# Mutating a nanobody against a universal stress protein

The target, a universal stress protein from Betaproteobacteria: MPCVRTIKGGRMFKSILIPTDGSKLSDQAVRQGLQLAKSLGAKVVALHVTAPFHVLAASAAALTETREQSEKGAAEFSKRIFDVIAGMAREAGVACTCHSHSGEHVWQEIIMAAEKFGCDAICMASHGRRGIGAVLIGSETVKVLTHSKIPVLVVR

The starting nanobody, numbered sequentially rather than by an antibody scheme: QVQLQESGGGLVQAGGSLRLSCAASGGTSDRYTFGWFRQAPGKEREFVAASNGIGGSTYYADSVRGRFTISRDNAKNTVYLEMNSLKPEDTAVYYCAADPWRIHTSEIFLGADFWGQGTQVTVSS

The two are predicted to dock like this:
């Protein structure tokens, strides 16, 4: 029987935050985080951080749409991601809620979400959508590791 | 500081209609998610309806779907709950809630940051 390690004074991890950006790496983190939650009897909070309109508008390609169109597109993208995650969670028998928030600094939103939803662990990918290349761990993941007061599991 | 004030509660006969209002002050925006919850005596507080912010979806509890409609007037910072075909089991204190985060599941509006004081709705048989 594998040794089960508990946090001092209670069971290990009751609520796991899983950030996603819809990338293949974040999908892997979601899958592994759900299996971990199942093994621990934990619930999952899935999070999608979206870019605010003023950040998107500073990108020249985004100047052709209104703020309302941009927000609707972000909401629709989040919904597509979360329909998939809800299906995975249902199949695994894991309680899962899904939330999104617009923020300039993805790592800050992740830290804030863990506190807001009472999560006691974060399970995230080593890279996001922009993390392809020579860097082993993406900058947002490094910042979460640096600033988190709760355990962080990084999925490669 | 966001503050929420519900109004429009009262006594109504079964089959009747009521419209609740929730006035928000203190810095909400069109991005905020607003929701309605209710709590009957001796029961846990339960989700009724939510309206995500700009571009987002609405959600309803199964027990009220087709009978209740949530709407919002961002110019007035006011959220409404139109309640039709009321039943005695709809009797409860109704609470308005607000949160800067969007929800994407119909079952849970966890961790709303701001709550109103509640308004009593009583449906007589």
């Amino acid at each position: 029987m594998p040794c089960v390690r508990t946090i001092k004074g209670g069971r290990m991890f009751k609520s796991i935050l899983i950030p996603t950006d819809g990338s293949k790496l974040s999908d892997q983190a979601v899958r592994q985080g759900l299996q971990l939650a199942k093994s621990l009897g934990a619930k999952v909070v899935a999070l999608h951080v979206t870019a605010p309109f003023h950040v998107l508008a500073a990108s020249a390609a985004a100047l052709t749409e209104t703020r309302e169109q941009s927000e609707k597109g972000a909401a629709e993208f989040s919904k597509r991601i979360f329909d998939v995650i809800a299906g995975m969670a249902r199949e695994a028998g894991v309680a899962c809620t899904c939330h999104s928030h617009s923020g300039e600094h993805v790592w800050q939103e992740i830290i804030m979400a863990a506190e807001k939803f009472g999560c006691d662990a974060i399970c995230m990918a080593s890279h996001g959508r922009r993390g392809i290349g020579a860097v082993l761990i993406g900058s947002e993941t490094v910042k979460v590791l640096t600033h988190s007061k709760i355990p962080v599991l990084v999925v490669r | 500081q966001v503050q929420l004030q519900e109004s429009g509660g009262g006594l109504v006969q079964a089959g009747g209609s009521l419209r609740l209002s929730c006035a928000a002050s203190g810095g909400t925006s069109d991005r905020y998610t607003f929701g309605w919850f209710r709590q009957a005596p001796g029961k846990e507080r339960e989700f009724v309806a939510a309206s995500n912010g700009i571009g987002g979806s609405t959600y309803y509890a199964d027990s009220v779907r087709g009978r209740f409609t949530i709407s919002r007037d961002n110019a007035k910072n006011t959220v409404y709950l139109e309640m039709n075909s009321l039943k005695p089991e709809d009797t409860a204190v109704y609470y308005c809630a607000a949160d800067p985060w969007r929800i994407h599941t119909s079952e849970i509006f966890l961790g709303a940051d701001f709550w109103g004081q509640g308004t009593q709705v009583t449906v007589s048989s």

All structures and binding effects here are computed, and only experiments could confirm them.

## 1. His104Glu

The nanobody's His104, in CDR3, rests against target Phe82 and strand residues Cys98, His99 and Ser100, hydrogen-bonding to Ser100 and the Cys98 backbone. With glutamate here, predicted affinity is lower. Both hydrogen bonds survive, but packing against Ser100 goes, and nanobody Arg102 loses its salt bridge to target Glu71. A flexible, charged side chain probably suits the Phe82 surface less well than a ring.

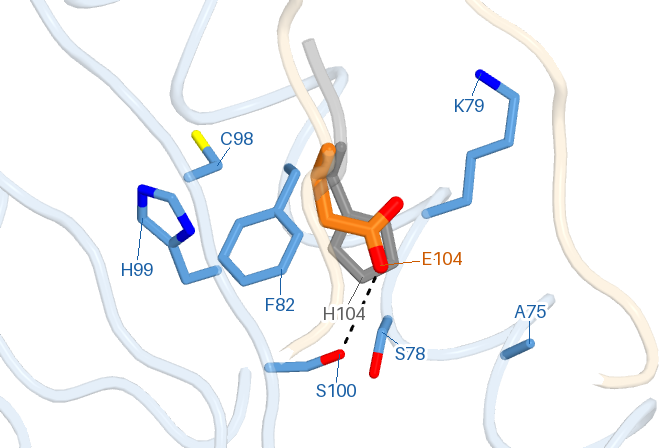
His104Glu near target Phe82, Cys98, His99 and Ser100, with the old side chain gray, the new one orange and target residues blue. Dashes in these pictures mark polar contacts in a single prediction; only those that persist from model to model count as bonds in the text.

## 2. Ile103Lys + Ile108Leu

Both CDR3 isoleucines lie at the margin of contact, Ile103 grazing target Cys98 and His99, and Ile108 grazing Thr97. Predicted affinity decreases. Lys103 settles against target His99, while Leu108 makes no lasting contact. These small shifts do not explain the loss, and either mutation could be responsible.

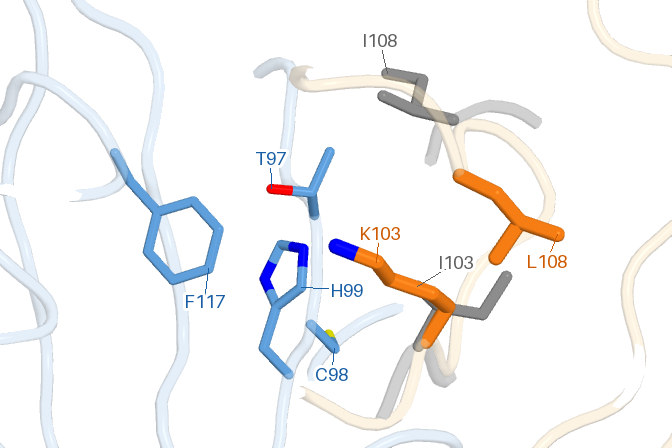
Ile103Lys + Ile108Leu beside target Thr97, Cys98, His99 and Phe117.

## 3. Asp99Glu

Asp99 in CDR3 forms a salt bridge with Lys116 on a target helix. Lengthening it to glutamate makes predicted affinity much lower, and the nanobody can no longer be placed reliably. Since the charge is unchanged, the position probably depends on aspartate's short reach, whether to meet the lysine or to shape the loop.

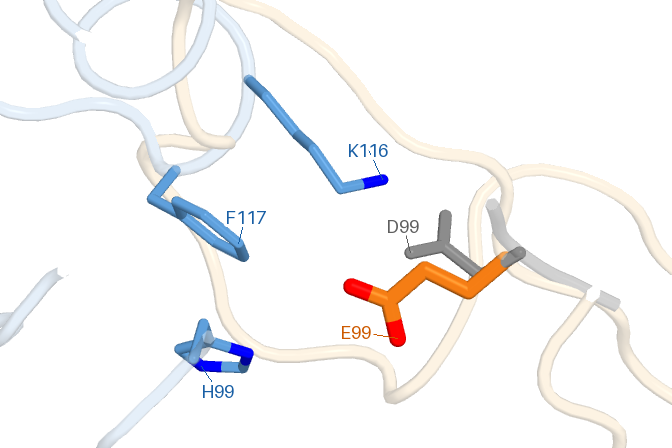
Asp99Glu laid onto the earlier design's pose, near target His99, Lys116 and Phe117.

## 4. Asp99Gln

Glutamine replaces the same partner of target Lys116 with a longer, neutral amide. Predicted affinity decreases sharply, and no dependable binding arrangement emerges. Both replacements add a methylene group, so extra length may be the shared problem; the separate cost of losing the charge is unknown.

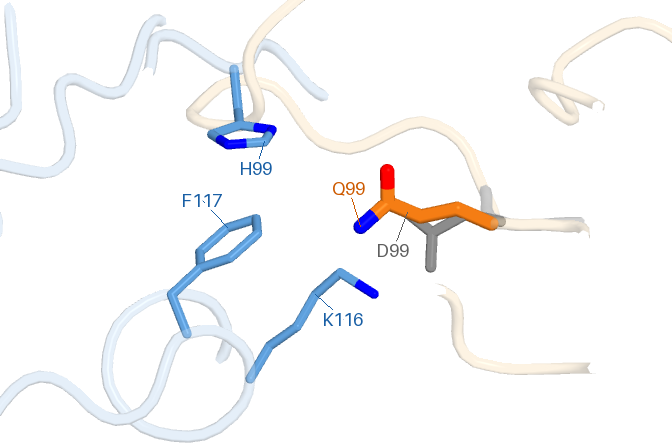
Asp99Gln superimposed on the earlier design's pose, with target His99, Lys116 and Phe117.

## 5. His104Thr

Threonine puts a small, branched side chain where the histidine meets target Phe82 and the Cys98–Ser100 strand. Predicted affinity is far lower, and the docking becomes uncertain. Threonine is probably too short to cover this surface, which even glutamate partly does.

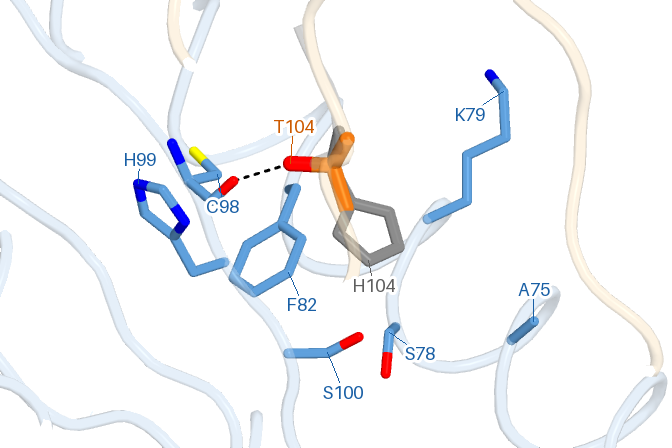
His104Thr with target Phe82, Cys98, His99 and Ser100.

## 6. Trp101Lys

Trp101 in CDR3 nestles among target Leu47, His101, Ala113, Lys116 and Phe117, where strands meet a helix. Lysine brings a large decrease in predicted affinity and leaves the complex without a well-defined geometry. It likely cannot replace an aromatic face in this largely nonpolar site, and its charge may be unwelcome beside target Lys116.

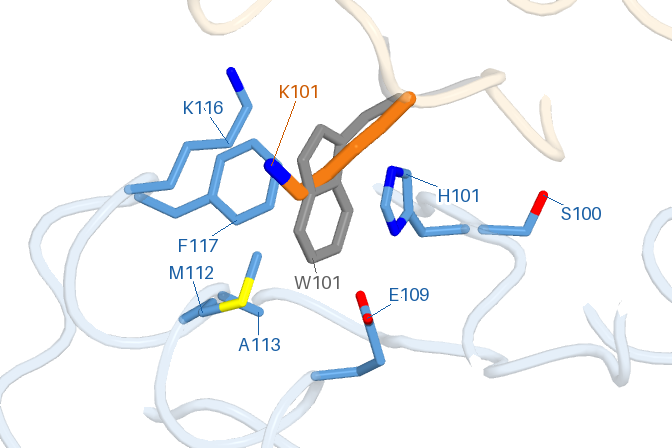
Trp101Lys laid onto the earlier design's pose, among target His101, Ala113, Lys116 and Phe117.

## 7. Arg102Ser + Asp113Asn

In CDR3, Arg102 forms a salt bridge with target Glu71 and a backbone hydrogen bond with Ser100, while Asp113 pairs with target Lys116. Neutralizing both gives lower predicted affinity. Ser102 keeps the backbone bond and adds a hydrogen bond to target His99, and Asn113 still hydrogen-bonds to Lys116. Both salt bridges disappear, however, as does one between nanobody Asp30 and target Arg67. Lost charge pairing is a plausible cause, though this variant cannot separate the two mutations.

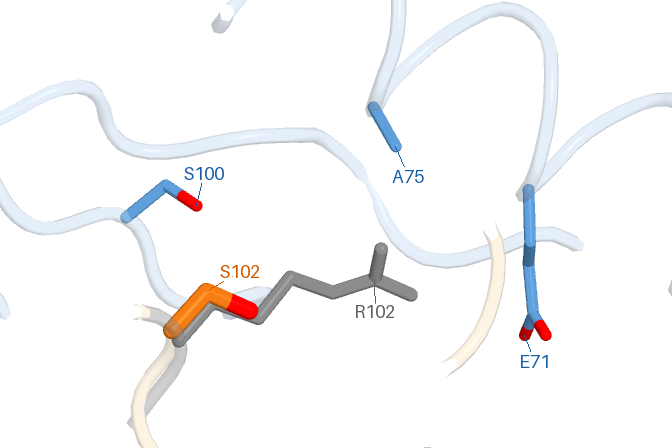
The Arg102Ser mutation near target Glu71, Ala75 and Ser100.

## 8. Arg31Ile

Arg31 in CDR1 makes a salt bridge with Glu71 on a target helix. With isoleucine, predicted affinity is much lower, and no trustworthy pose is found. A branched hydrocarbon may fit poorly beside this charged surface, or it may distort CDR1.

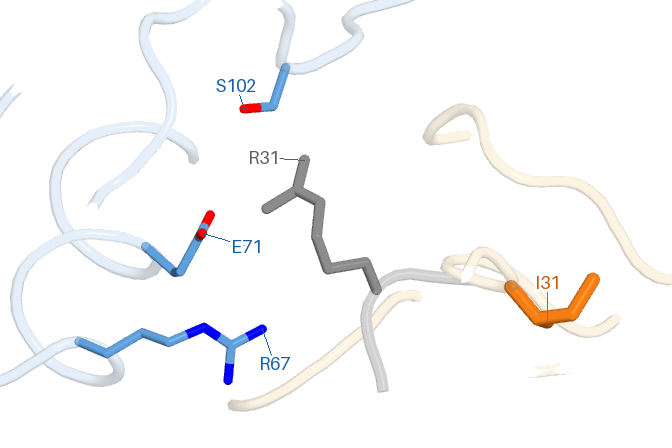
Arg31Ile superimposed on the earlier design's pose, near target Arg67, Glu71 and Ser102.

## 9. Gly111Asp

Gly111 in CDR3 hydrogen-bonds through its backbone to target Lys116. Adding an aspartate side chain decreases predicted affinity. The backbone bond remains, but no salt bridge to the lysine forms, and nanobody Arg31 loses its bridge to target Glu71. The new charge may be unfavorable without a partner, although the contacts do not settle the cause.

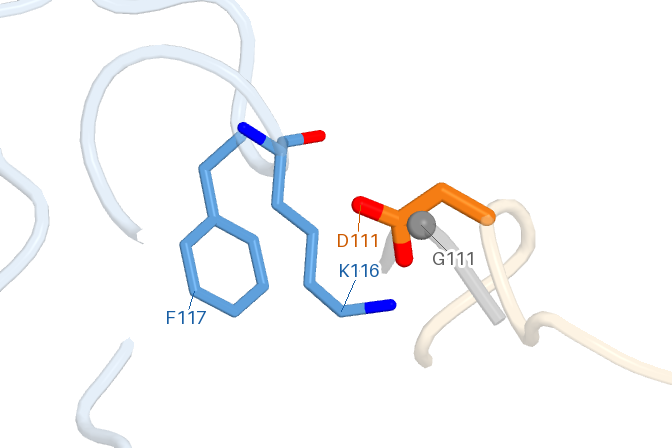
Gly111Asp beside target Lys116 and Phe117.

## 10. Ile103Val

Valine trims one carbon from Ile103, which only brushes target Cys98 and His99. Predicted affinity is essentially unchanged, and the starting design remains the running best. Valine makes the same faint contacts, suggesting that the extra carbon contributes little.

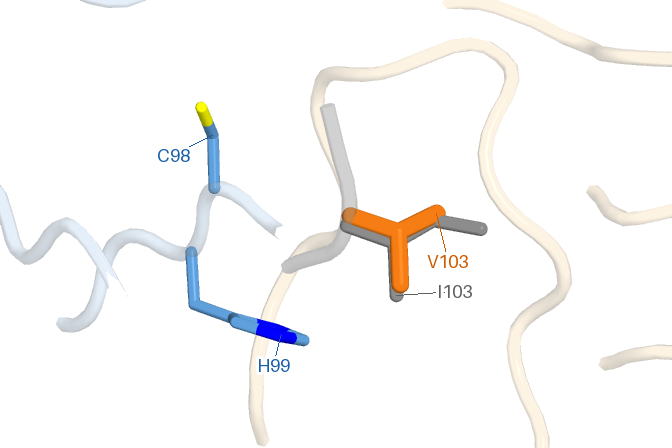
Ile103Val next to target Cys98 and His99.

## 11. Trp101Tyr

Tyrosine offers a smaller aromatic ring to the site that Trp101 occupies among target Leu47, His101, Ala113, Lys116 and Phe117. Predicted affinity increases, and this variant becomes the running best. Tyr101 touches the same residues, so the contacts alone do not explain the gain. Taken with the lysine result, it suggests that the site favors an aromatic ring and accommodates a compact one more comfortably.

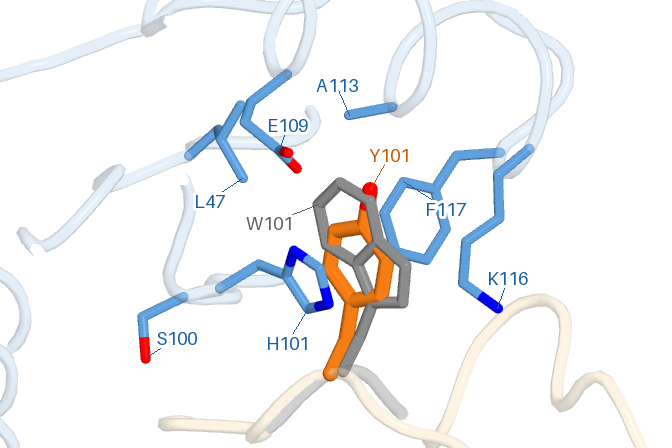
Trp101Tyr among target Leu47, His101, Ala113, Lys116 and Phe117.

## 12. Arg102Ser

Serine now replaces Arg102 alone, removing the side chain that pairs with target Glu71. Predicted affinity stays about level with the running best, and the mutation is not kept. The backbone bond to target Ser100 persists, so the salt bridge appears dispensable. This points toward Asp113Asn as the liability in variant 7, though that comparison is imperfect because variant 7 still had Trp101.

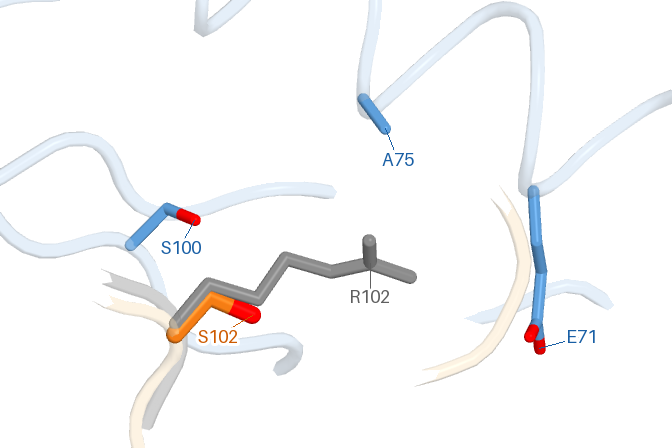
Arg102Ser with target Glu71, Ala75 and Ser100.

## 13. Asp30Tyr

Asp30 in CDR1 forms a salt bridge with target Arg67. Tyrosine leaves predicted affinity about the same and is not carried forward. Its ring lies against Arg67, while nanobody Ile54 loses its packing with target Glu71 and Arg102 loses its salt bridge there. The new contact may offset these losses, or all of them may matter little.

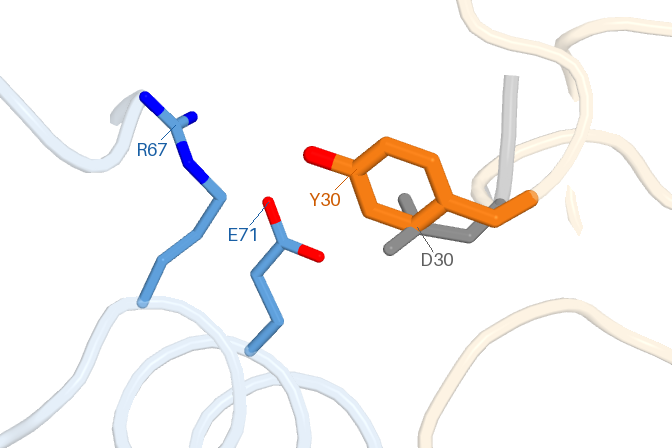
Asp30Tyr near target Arg67 and Glu71.

## 14. Arg31Asn

In the running best, Arg31 leans on target Glu71 and pairs with its charge, but also lies close to the positive Arg67. Predicted affinity shows no clear change with asparagine, so arginine stays. Asn31 only skims both target residues, and nanobody Ile108 loses its packing against target Thr97. Removing an attraction and a repulsion together may cancel out. The earlier isoleucine result therefore more likely reflects polarity or shape than the missing salt bridge.

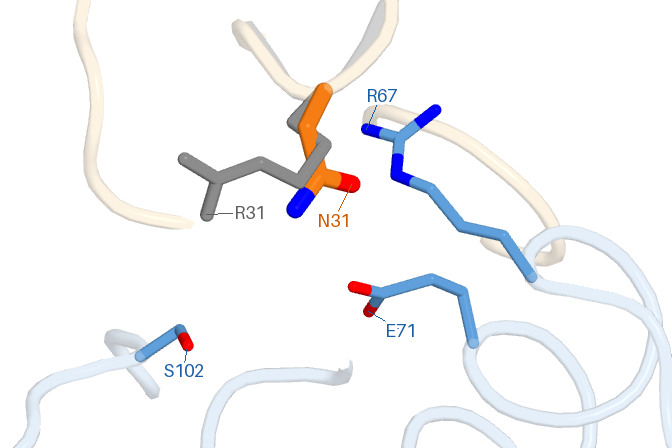
Arg31Asn near target Arg67, Glu71 and Ser102.

## 15. His104Tyr

His104 in the running best contacts target Ser78, Phe82, Cys98 and His99, with hydrogen bonds to Ser100 and the Cys98 backbone. Tyrosine gives higher predicted affinity and joins Tyr101 in the new running best. It preserves these interactions and extends the packing to target Lys79 and Ser100. A larger ring probably spans the space between helix and strand more fully, consistent with the losses for glutamate and threonine.

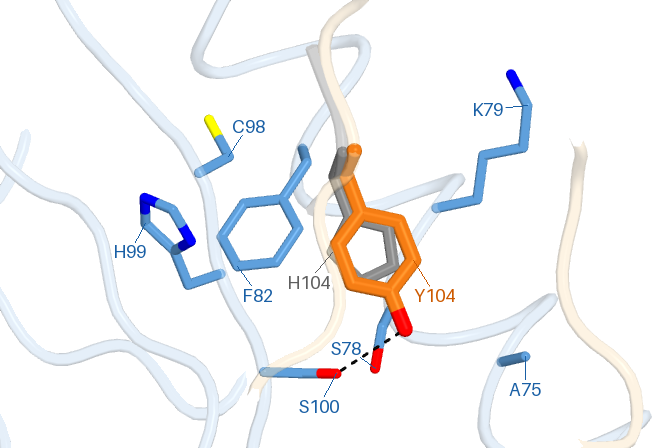
His104Tyr with target Ser78, Lys79, Phe82, Cys98, His99 and Ser100.

## 16. Pro100Thr + Gly111Asn

In CDR3, Pro100 has only glancing contact with target His101, and Gly111 makes its backbone bond to target Lys116. Predicted affinity increases, and both mutations are kept. Thr100 hydrogen-bonds to target His101, while Asn111 retains the backbone bond and rests against target Phe117.

Nearby, nanobody Arg102 gains a backbone hydrogen bond to target His99, and Thr105 gains packing with target Thr97 and a hydrogen bond to the Cys98 backbone. At target Glu71, Arg31 loses packing and Arg102 loses its salt bridge. The loop seems to sit more closely along the strand, and a neutral amide may suit position 111 better than aspartate does, but neither mutation can be credited alone.

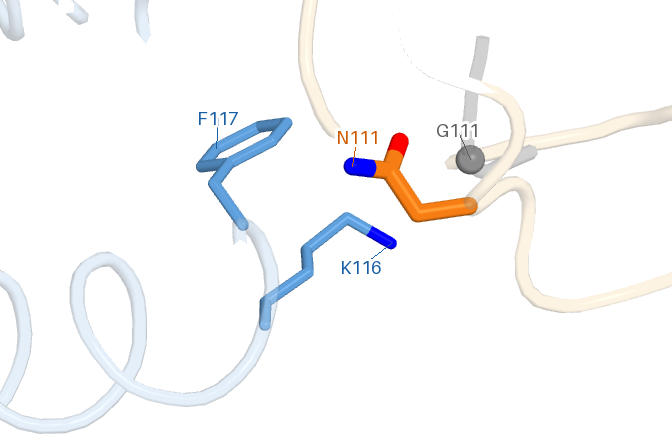
The Gly111Asn mutation beside target Lys116 and Phe117.

## The final design

The best design overall carries Pro100Thr + Trp101Tyr + His104Tyr + Gly111Asn, all in CDR3. Its interface is modelled with confidence, and its predicted affinity is far higher than that of the starting nanobody.

Its sequence: QVQLQESGGGLVQAGGSLRLSCAASGGTSDRYTFGWFRQAPGKEREFVAASNGIGGSTYYADSVRGRFTISRDNAKNTVYLEMNSLKPEDTAVYYCAADTYRIYTSEIFLNADFWGQGTQVTVSS

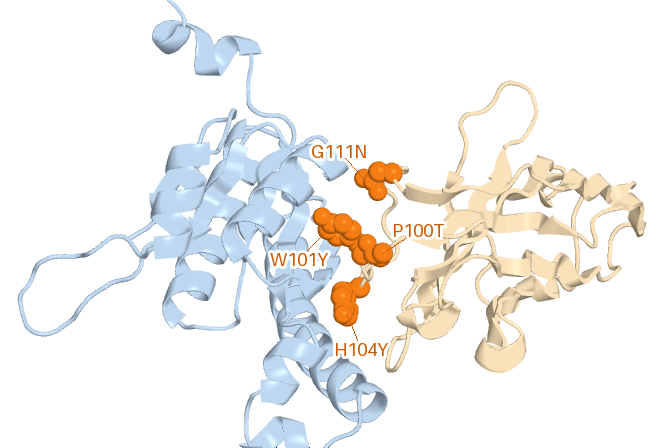
The whole final complex, with the target pale blue, the nanobody pale orange and side chains that differ from the start as orange spheres.

## What this target favors

The predictions favor a CDR3 that hydrogen-bonds along the target's Cys98–Ser100 strand through nanobody positions 102, 104 and 105, held by two aromatic anchors. Tyrosine is the best residue tried at both: position 101, among target Leu47, His101, Ala113, Lys116 and Phe117, and position 104, beside target Ser78, Lys79 and Phe82.

Target Lys116 is best served by a short aspartate at nanobody position 99 and probably another at 113. Thr100 and Asn111 are favored as a pair. The salt bridges from nanobody positions 30, 31 and 102 to target Arg67 and Glu71 appear individually replaceable, and position 103 accepts isoleucine or valine.

The predictions argue against nonaromatic residues at either anchor, longer side chains at 99, isoleucine at 31, aspartate at 111, and the combination of Lys103 with Leu108.